The target is ThiS, a small bacterial sulfur carrier protein involved in thiamine biosynthesis. The site is a patch of strands, loops and helix that mixes aliphatic and acidic side chains, and the binder is a 124-residue nanobody.

Target sequence: MKITLNGEPYETPGPLTVSALLARLEIDTRRVAVEHNLTVLKRATFETVEVREGDQVEIVNFVGGGSA

Starting nanobody sequence: QVQLQESGGGLVQAGGSLRLSCTVSGRTFNVLTMGWFRQAAGKGREFVAAMNWIGGKTYHTDSVKGRFTISKDSAKNTMYLQMNSLKPEDTAVYYCAHSGSLSGVPRESEYDNWGQGTQVTVSS

Computed backbone of the complex, before any changes:
Amino acid sequence: MKITLNGEPYETPGPLTVSALLARLEIDTRRVAVEHNLTVLKRATFETVEVREGDQVEIVNFVGGGSA
Amino acid sequence: QVQLQESGGGLVQAGGSLRLSCTVSGRTFNVLTMGWFRQAAGKGREFVAAMNWIGGKTYHTDSVKGRFTISKDSAKNTMYLQMNSLKPEDTAVYYCAHSGSLSGVPRESEYDNWGQGTQVTVSS
């Protein structure tokens, strides 16, 4: 499966949830916001929203309250 | 914008150790990967190590594997490069940089901002 992740090609064995994608990337889910196909996801939906072939995913560094 | 400040360089005997620091400040939305590069006099800039800033995955070039360790302190917004068993060929200006790329090790052209550099000199 091929997607666009932060503007770059990214391949996985198949469809996976946003939470599984973040785990695969070894990302701390508490430090990021995620856009899936231009929609900002609520953190509660990370375990249910699936990433599929051709999707666009944007992951940004986002922790409330500054850059500490 | 993002500001990067290196520190910790200096003169050290071969076999010695140094720890470099890189403090990150400013608007950090696109600070997703952090890296260390170095440039010896008369040479091109070369990759040393990188880490996934919003996680924990790290990468090192083969020539420093087992001797250098990249790490971070998220509470202090600081990346470190622990350099052990230093050799004269490690002498260079060391730079930190950040990137919005998550695809493995970003190419040098994919880094958005660079620090001013800190000199490391290893004497025999």

All structures and outcomes here are computed, with the effect of each substitution inferred from a predicted complex rather than measured. Numbering is sequential along each chain and follows no antibody scheme. Substitutions are always in the nanobody. Each variant is made from, and compared with, the parent sequence, meaning the best design up to that point.

The first variant is Asn52Lys + Glu110Asn. Asn52, in CDR2, hydrogen-bonds to the backbone of target Leu25, while Glu110, in CDR3, lies near the like-charged target Glu8. In brief, predicted binding is weaker, and the parent sequence stands. The variant cannot be placed reliably on the target, so its contacts are unknown. Lysine may fit poorly at position 52, but the two effects cannot be separated.

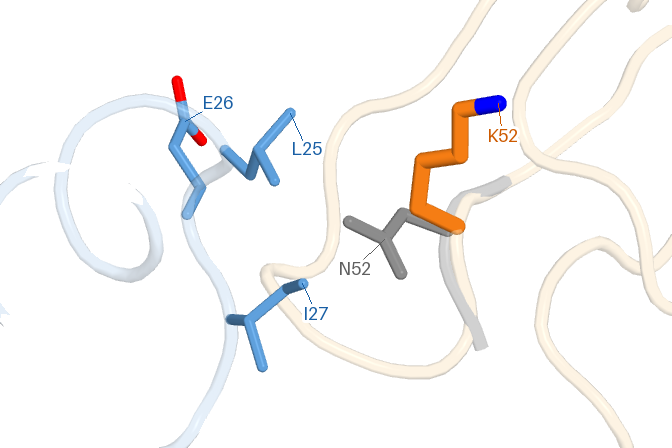
Asn52Lys, overlaid on the parent pose, near target Leu25, Glu26 and Ile27, with the old side chain gray, the new one orange and target residues blue. Dashes in these pictures mark polar contacts in a single prediction; the description keeps to bonds found in a majority of the models.

In Phe29Val + Ile54Met + Gly55His, Phe29 of CDR1 shares a backbone hydrogen bond with target Asn61 and rests on Phe62. In CDR2, Ile54 lies against target Ile27, Val32 and Asn61 and bonds backbone to backbone with Asp28, while Gly55 grazes Glu26, Ile27 and Asp28. The prediction amounts to a setback, with no dependable binding geometry. Methionine and histidine may crowd this close-fitting turn.

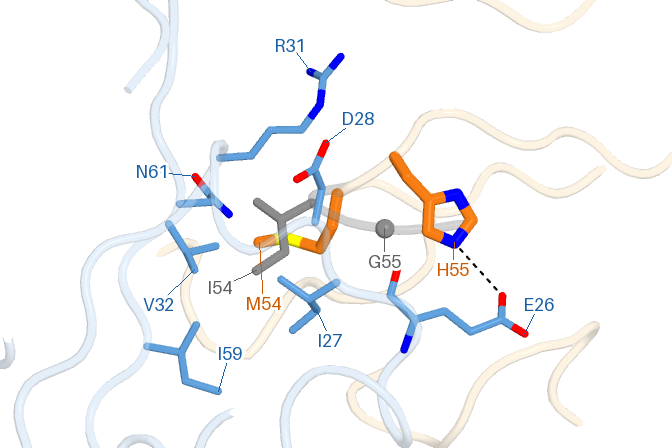
Ile54Met and Gly55His with target residues including Ile27, Asp28 and Val32.

Leu32Val + Trp53Ala alters Leu32 of CDR1, which contacts target Val60 and Asn61, and Trp53 of CDR2, which only brushes Asn61. Modelled binding is diminished, and the complex is uncertain. Both side chains shrink, which could remove packing against the target or support within the loops.

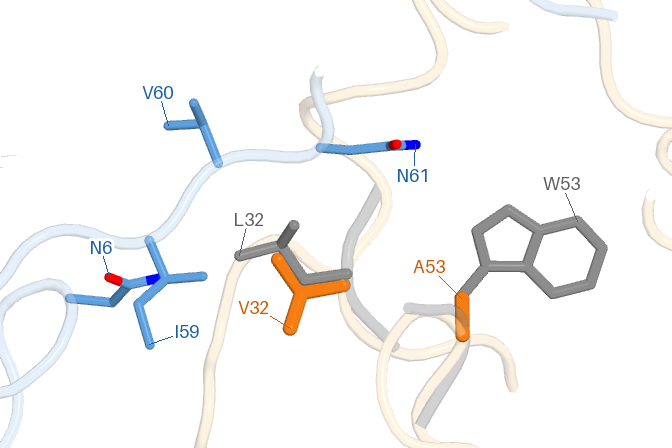
Leu32Val and Trp53Ala, overlaid on the parent pose, near target Val60 and Asn61.

Phe29Ile + Gly55Asp replaces the ring beside target Phe62 and the glycine skirting target Glu26, Ile27 and Asp28. With these substitutions, recognition is expected to deteriorate. No reliable pose emerges, although an aspartate so near two target carboxylates is a plausible source of repulsion.

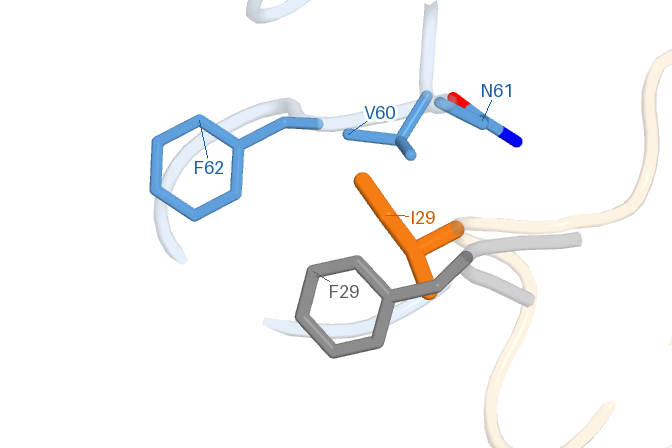
Phe29Ile, overlaid on the parent pose, near target Val60, Asn61 and Phe62.

Gly100Arg + Glu110Arg changes two CDR3 residues: Gly100, which scarcely meets target Asn6, and Glu110, the neighbor of target Glu8. In short, predicted binding is much stronger, and this variant becomes the parent sequence. Arg100 lies against target Asn6, hydrogen-bonds with it through backbone groups and forms a salt bridge with Glu58. Arg110 rests on target Glu8 and forms a salt bridge with it, and binder Ser101 and Ser103 gain hydrogen bonds to that same glutamate. Replacing repulsion with complementary charge probably anchors CDR3, though the share due to each arginine is unknown.

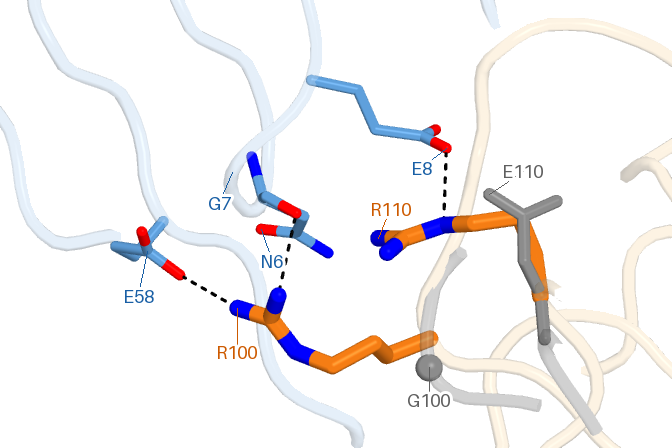
Gly100Arg and Glu110Arg with target Asn6, Glu8 and Glu58.

Leu32Phe + Leu102Lys replaces the leucine on target Val60 and Asn61 and a CDR3 leucine that sits against target Ile27 and Ile59. The computed result is a large setback, without a well-defined complex. The ring may be too bulky, and lysine would bring a charge onto a nonpolar surface.

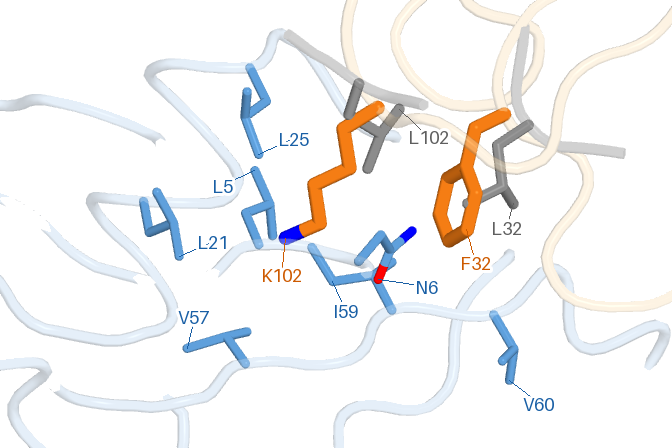
Leu102Lys and Leu32Phe, overlaid on the parent pose, near target Leu5, Leu25, Ile59 and Val60.

In Val31Leu + Lys57Ser, Val31 of CDR1 hydrogen-bonds through its backbone to target Asn61, and Lys57 of CDR2 leans on target Glu26. Predicted binding is greatly diminished, and the binder's placement is unresolved. Serine removes a positive charge beside an acidic residue, while leucine might disturb the CDR1 backbone.

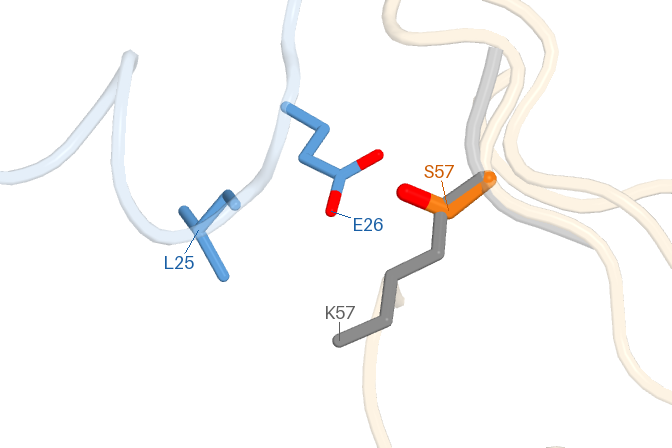
Lys57Ser, overlaid on the parent pose, near target Leu25 and Glu26.

Phe29Thr + Asn52Arg + Leu102Asp involves the residues bonded to target Asn61 and Leu25 and the leucine against target Ile27 and Ile59. Recognition is expected to deteriorate sharply, and no trustworthy arrangement is found. A carboxylate among aliphatic side chains would be costly to desolvate, though the other two substitutions may contribute.

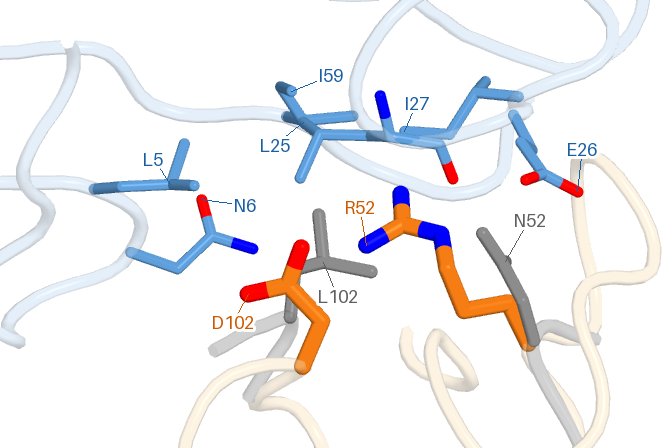
Leu102Asp and Asn52Arg, overlaid on the parent pose, near target Leu25, Glu26, Ile27 and Ile59.

Ile54Val + Ser103Thr shortens the side chain among target Ile27, Val32 and Asn61 and adds a methyl group to the serine bonded to target Glu8. Put briefly, binding is predicted to be better, and both substitutions enter the parent sequence. Val54 keeps the earlier contacts, including the backbone bond to target Asp28, and adds Arg31. Thr103 retains the bond to target Glu8 and also meets Tyr10. A closer CDR2 fit, the added CDR3 packing or both could be responsible.

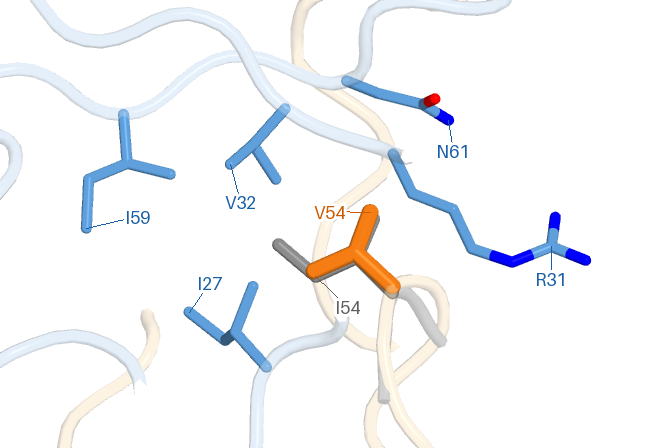
Ile54Val with target Ile27, Arg31, Val32 and Asn61.

Leu32Phe + Arg100His + Arg110Lys changes the leucine on target Val60 and Asn61, the arginine engaging target Asn6 and Glu58, and the arginine paired with target Glu8. Overall, the prediction is a severe setback, with the pose left in doubt. Histidine is shorter than arginine and mostly neutral, and lysine offers fewer hydrogen-bond donors. Phe32 also appears in an earlier unfavorable variant, so the cause is ambiguous.

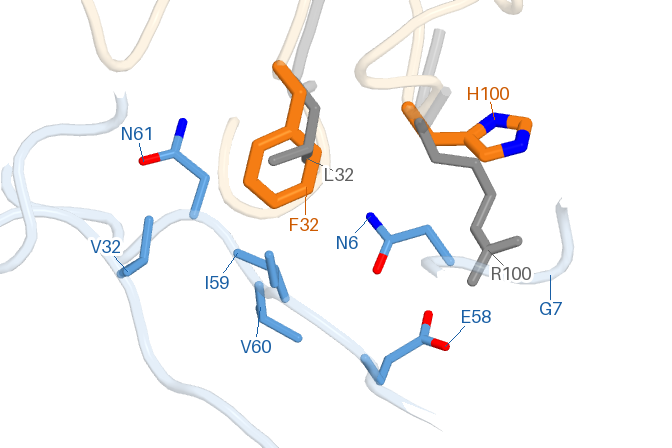
Leu32Phe and Arg100His with target residues including Asn6, Glu58 and Val60.

Arg100Lys + Ser101Ala + Leu102Arg rewrites consecutive CDR3 residues that respectively contact target Asn6 and Glu58, Glu8, and Ile27 and Ile59. Modelled binding is strongly reduced, and no geometry can be assigned with confidence. Alanine cannot supply the serine's hydroxyl bond, and position 102 again receives a charge, so added positive charge alone does not appear sufficient.

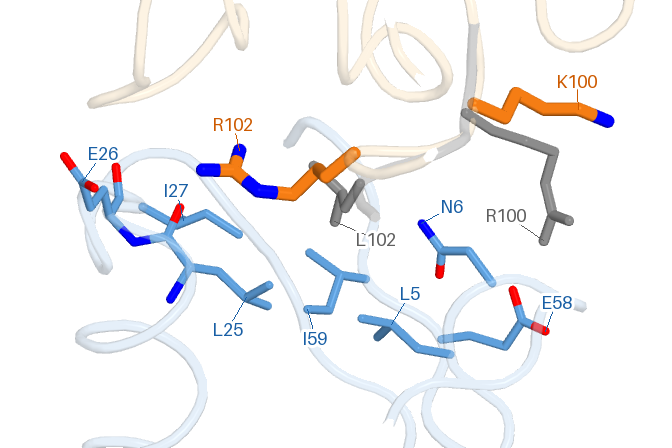
Leu102Arg and Arg100Lys, overlaid on the parent pose, near target Asn6, Ile27, Glu58 and Ile59.

Thr28Gln + Leu32His lies within CDR1, where the Thr28 backbone bonds to target Asn61 and Leu32 contacts Val60 and Asn61. Recognition should worsen markedly according to the prediction, which yields no settled complex. A polar ring may be a poor match for the surface that leucine covers.

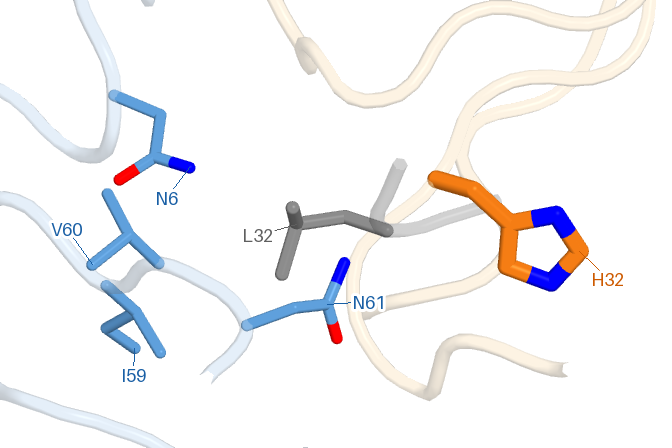
Leu32His with target Ile59, Val60 and Asn61.

In Phe29Leu + Gly55Thr + Arg100Leu, Phe29 now rests on target Val60 while bonding to Asn61, Gly55 skims target Glu26 to Asp28, and Arg100 engages target Asn6 and Glu58. In brief, predicted binding is much weaker, and the placement is unreliable. Leucine cannot form the Glu58 salt bridge, and a branched residue may strain the turn at position 55.

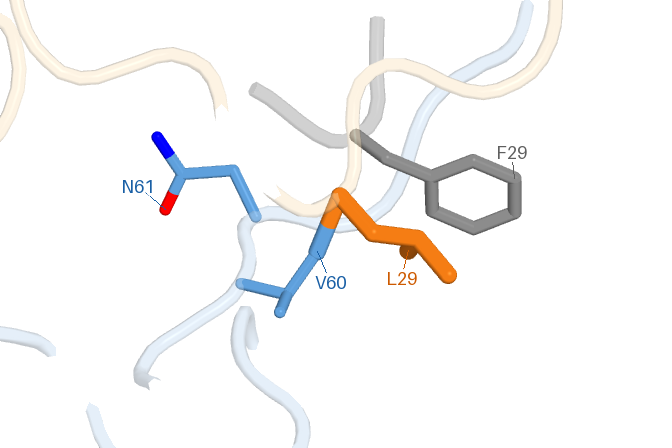
Phe29Leu with target Val60 and Asn61.

Phe29Tyr + Asp112Ile adds a hydroxyl to the ring on target Val60 and replaces a CDR3 aspartate that has no persistent target contact. The computed effect is essentially neutral, and the parent sequence is retained. Tyr29 preserves the Val60 contact and the backbone bond to Asn61, and Ile112 likewise makes no lasting contact, consistent with an unchanged interface.

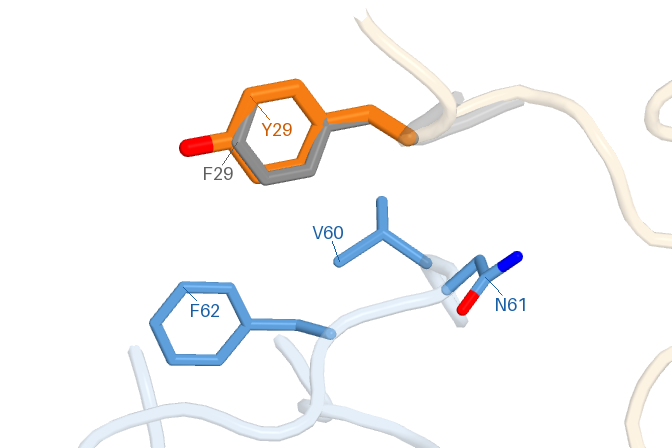
Phe29Tyr with target Val60, Asn61 and Phe62.

Phe29Arg + Gly56Ala + Thr103Ser alters the same ring, a CDR2 glycine at the fringe of target Glu26, and the threonine contacting target Glu8 and Tyr10. Predicted binding is about the same, so none is carried forward. Arg29 loses the Val60 contact but keeps the backbone bond to Asn61. Ala56 remains marginal, and Ser103 only grazes Glu8. This suggests that position 29 contributes mainly through its backbone and that the Thr103 contacts are not essential.

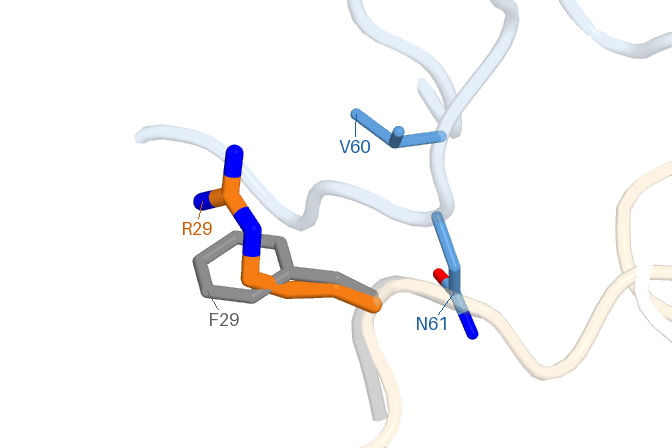
Phe29Arg with target Val60 and Asn61.

Phe29Ile + Val31Ile + Arg110Glu changes two CDR1 residues whose backbones bond to target Asn61, along with the arginine paired with target Glu8. Recognition is expected to deteriorate substantially. Both isoleucines keep their backbone bonds, and Ile29 still touches Val60, but Glu110 puts a negative charge back beside Glu8. Exchanging a salt bridge for repulsion is the likeliest explanation, although that substitution is not tested alone.

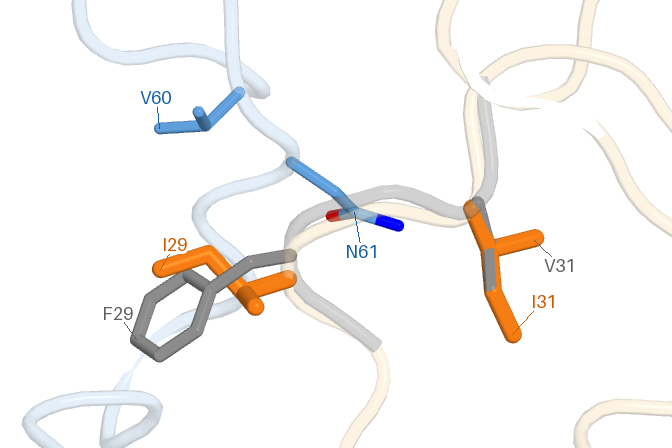
Phe29Ile and Val31Ile with target Val60 and Asn61.

Phe29Trp + Asn52Leu enlarges the ring on target Val60 and replaces the asparagine bonded to the backbone of target Leu25. In short, little change in binding is predicted, and the parent sequence stands. Trp29 keeps only the backbone bond to Asn61. Leu52 trades the hydrogen bond for packing against target Glu26 and Ile27, and binder Leu102 gains contact with target Leu5. The new packing may offset what is lost.

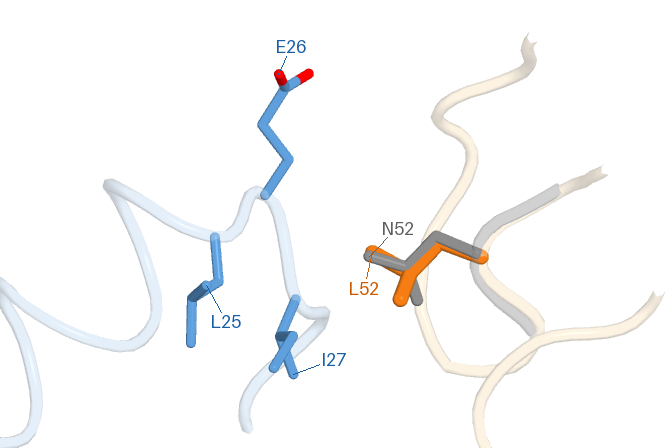
Asn52Leu with target Leu25, Glu26 and Ile27.

In Lys57Pro + Ser101Arg, Lys57 rests on target Glu26 and now forms a salt bridge with it, while Ser101 hydrogen-bonds to target Glu8. The modelled outcome is a major setback, with no credible pose. Proline removes the charge and constrains the backbone, and arginine may be too large for the serine's place despite its complementary charge.

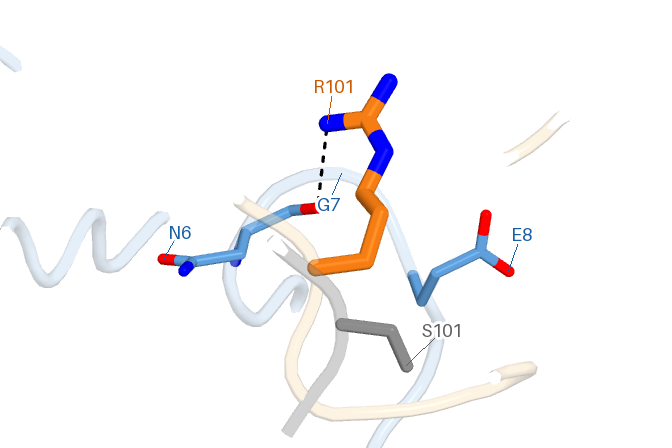
Ser101Arg, overlaid on the parent pose, near target Asn6, Gly7 and Glu8.

Phe29Tyr + Leu102Val + Asp112Ile changes the ring on target Val60, the leucine against target Ile27 and Ile59, and the aspartate with no persistent contact. Predicted binding is enhanced, and all three substitutions are carried forward. Val102 contacts target Leu5, Leu25 and Ile27, giving up Ile59. Tyr29 keeps only its backbone bond to Asn61, Ile112 has no lasting contact, and binder Thr103 loses its bond to target Glu8. Because Phe29Tyr + Asp112Ile is neutral on the same parent sequence, the gain can be attributed to Leu102Val in this background. The shorter side chain probably seats better in the aliphatic patch.

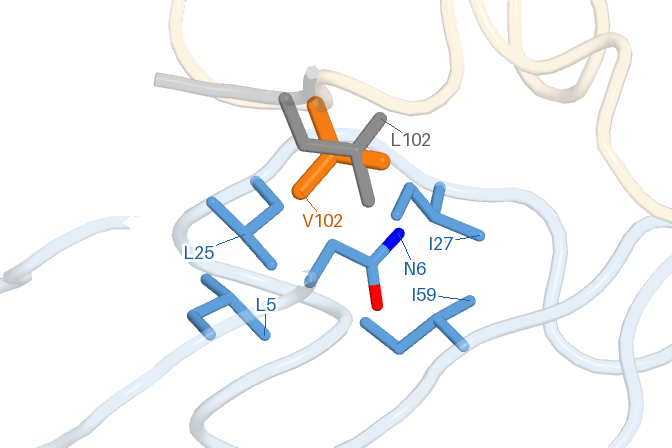
Leu102Val with target Leu5, Leu25, Ile27 and Ile59.

This variant is the best design overall, with a confidently modelled interface and much better predicted binding than the starting nanobody. It carries Phe29Tyr + Ile54Val + Gly100Arg + Leu102Val + Ser103Thr + Glu110Arg + Asp112Ile.

Final nanobody sequence: QVQLQESGGGLVQAGGSLRLSCTVSGRTYNVLTMGWFRQAAGKGREFVAAMNWVGGKTYHTDSVKGRFTISKDSAKNTMYLQMNSLKPEDTAVYYCAHSRSVTGVPRESRYINWGQGTQVTVSS

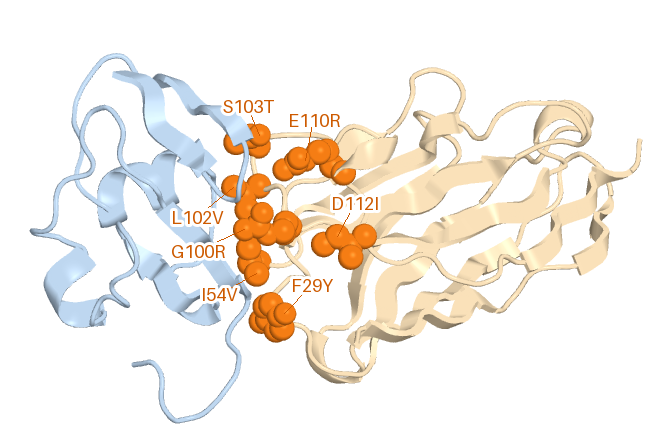
The final complex, with the target pale blue, the binder pale orange and side chains that differ from the start as orange spheres.

The predictions favor a binder that meets the acidic residues of ThiS with well-placed positive charge: Arg100 at target Glu58 and Asn6, Arg110 at Glu8, and Lys57 at Glu26, with the small hydroxyl side chain of Ser101 also bonding to Glu8. They favor compact aliphatic residues on the nonpolar surface: Val102 against target Leu5, Leu25 and Ile27, Val54 against Ile27 and Val32, and Leu32 against Val60. Backbone hydrogen bonds from binder positions 28, 29 and 31 to target Asn61, and from position 54 to Asp28, complete the core of the interface. Position 29 accepts aromatic residues or arginine, and position 52 accepts asparagine or leucine.

The predictions disfavor an acid at binder position 110, charge at 102, long basic side chains at 52, rings or a shorter side chain at 32, and replacement of Gly55, Lys57, Arg100 or Ser101. These cautions all come from variants with several substitutions, so each is an inference about its position.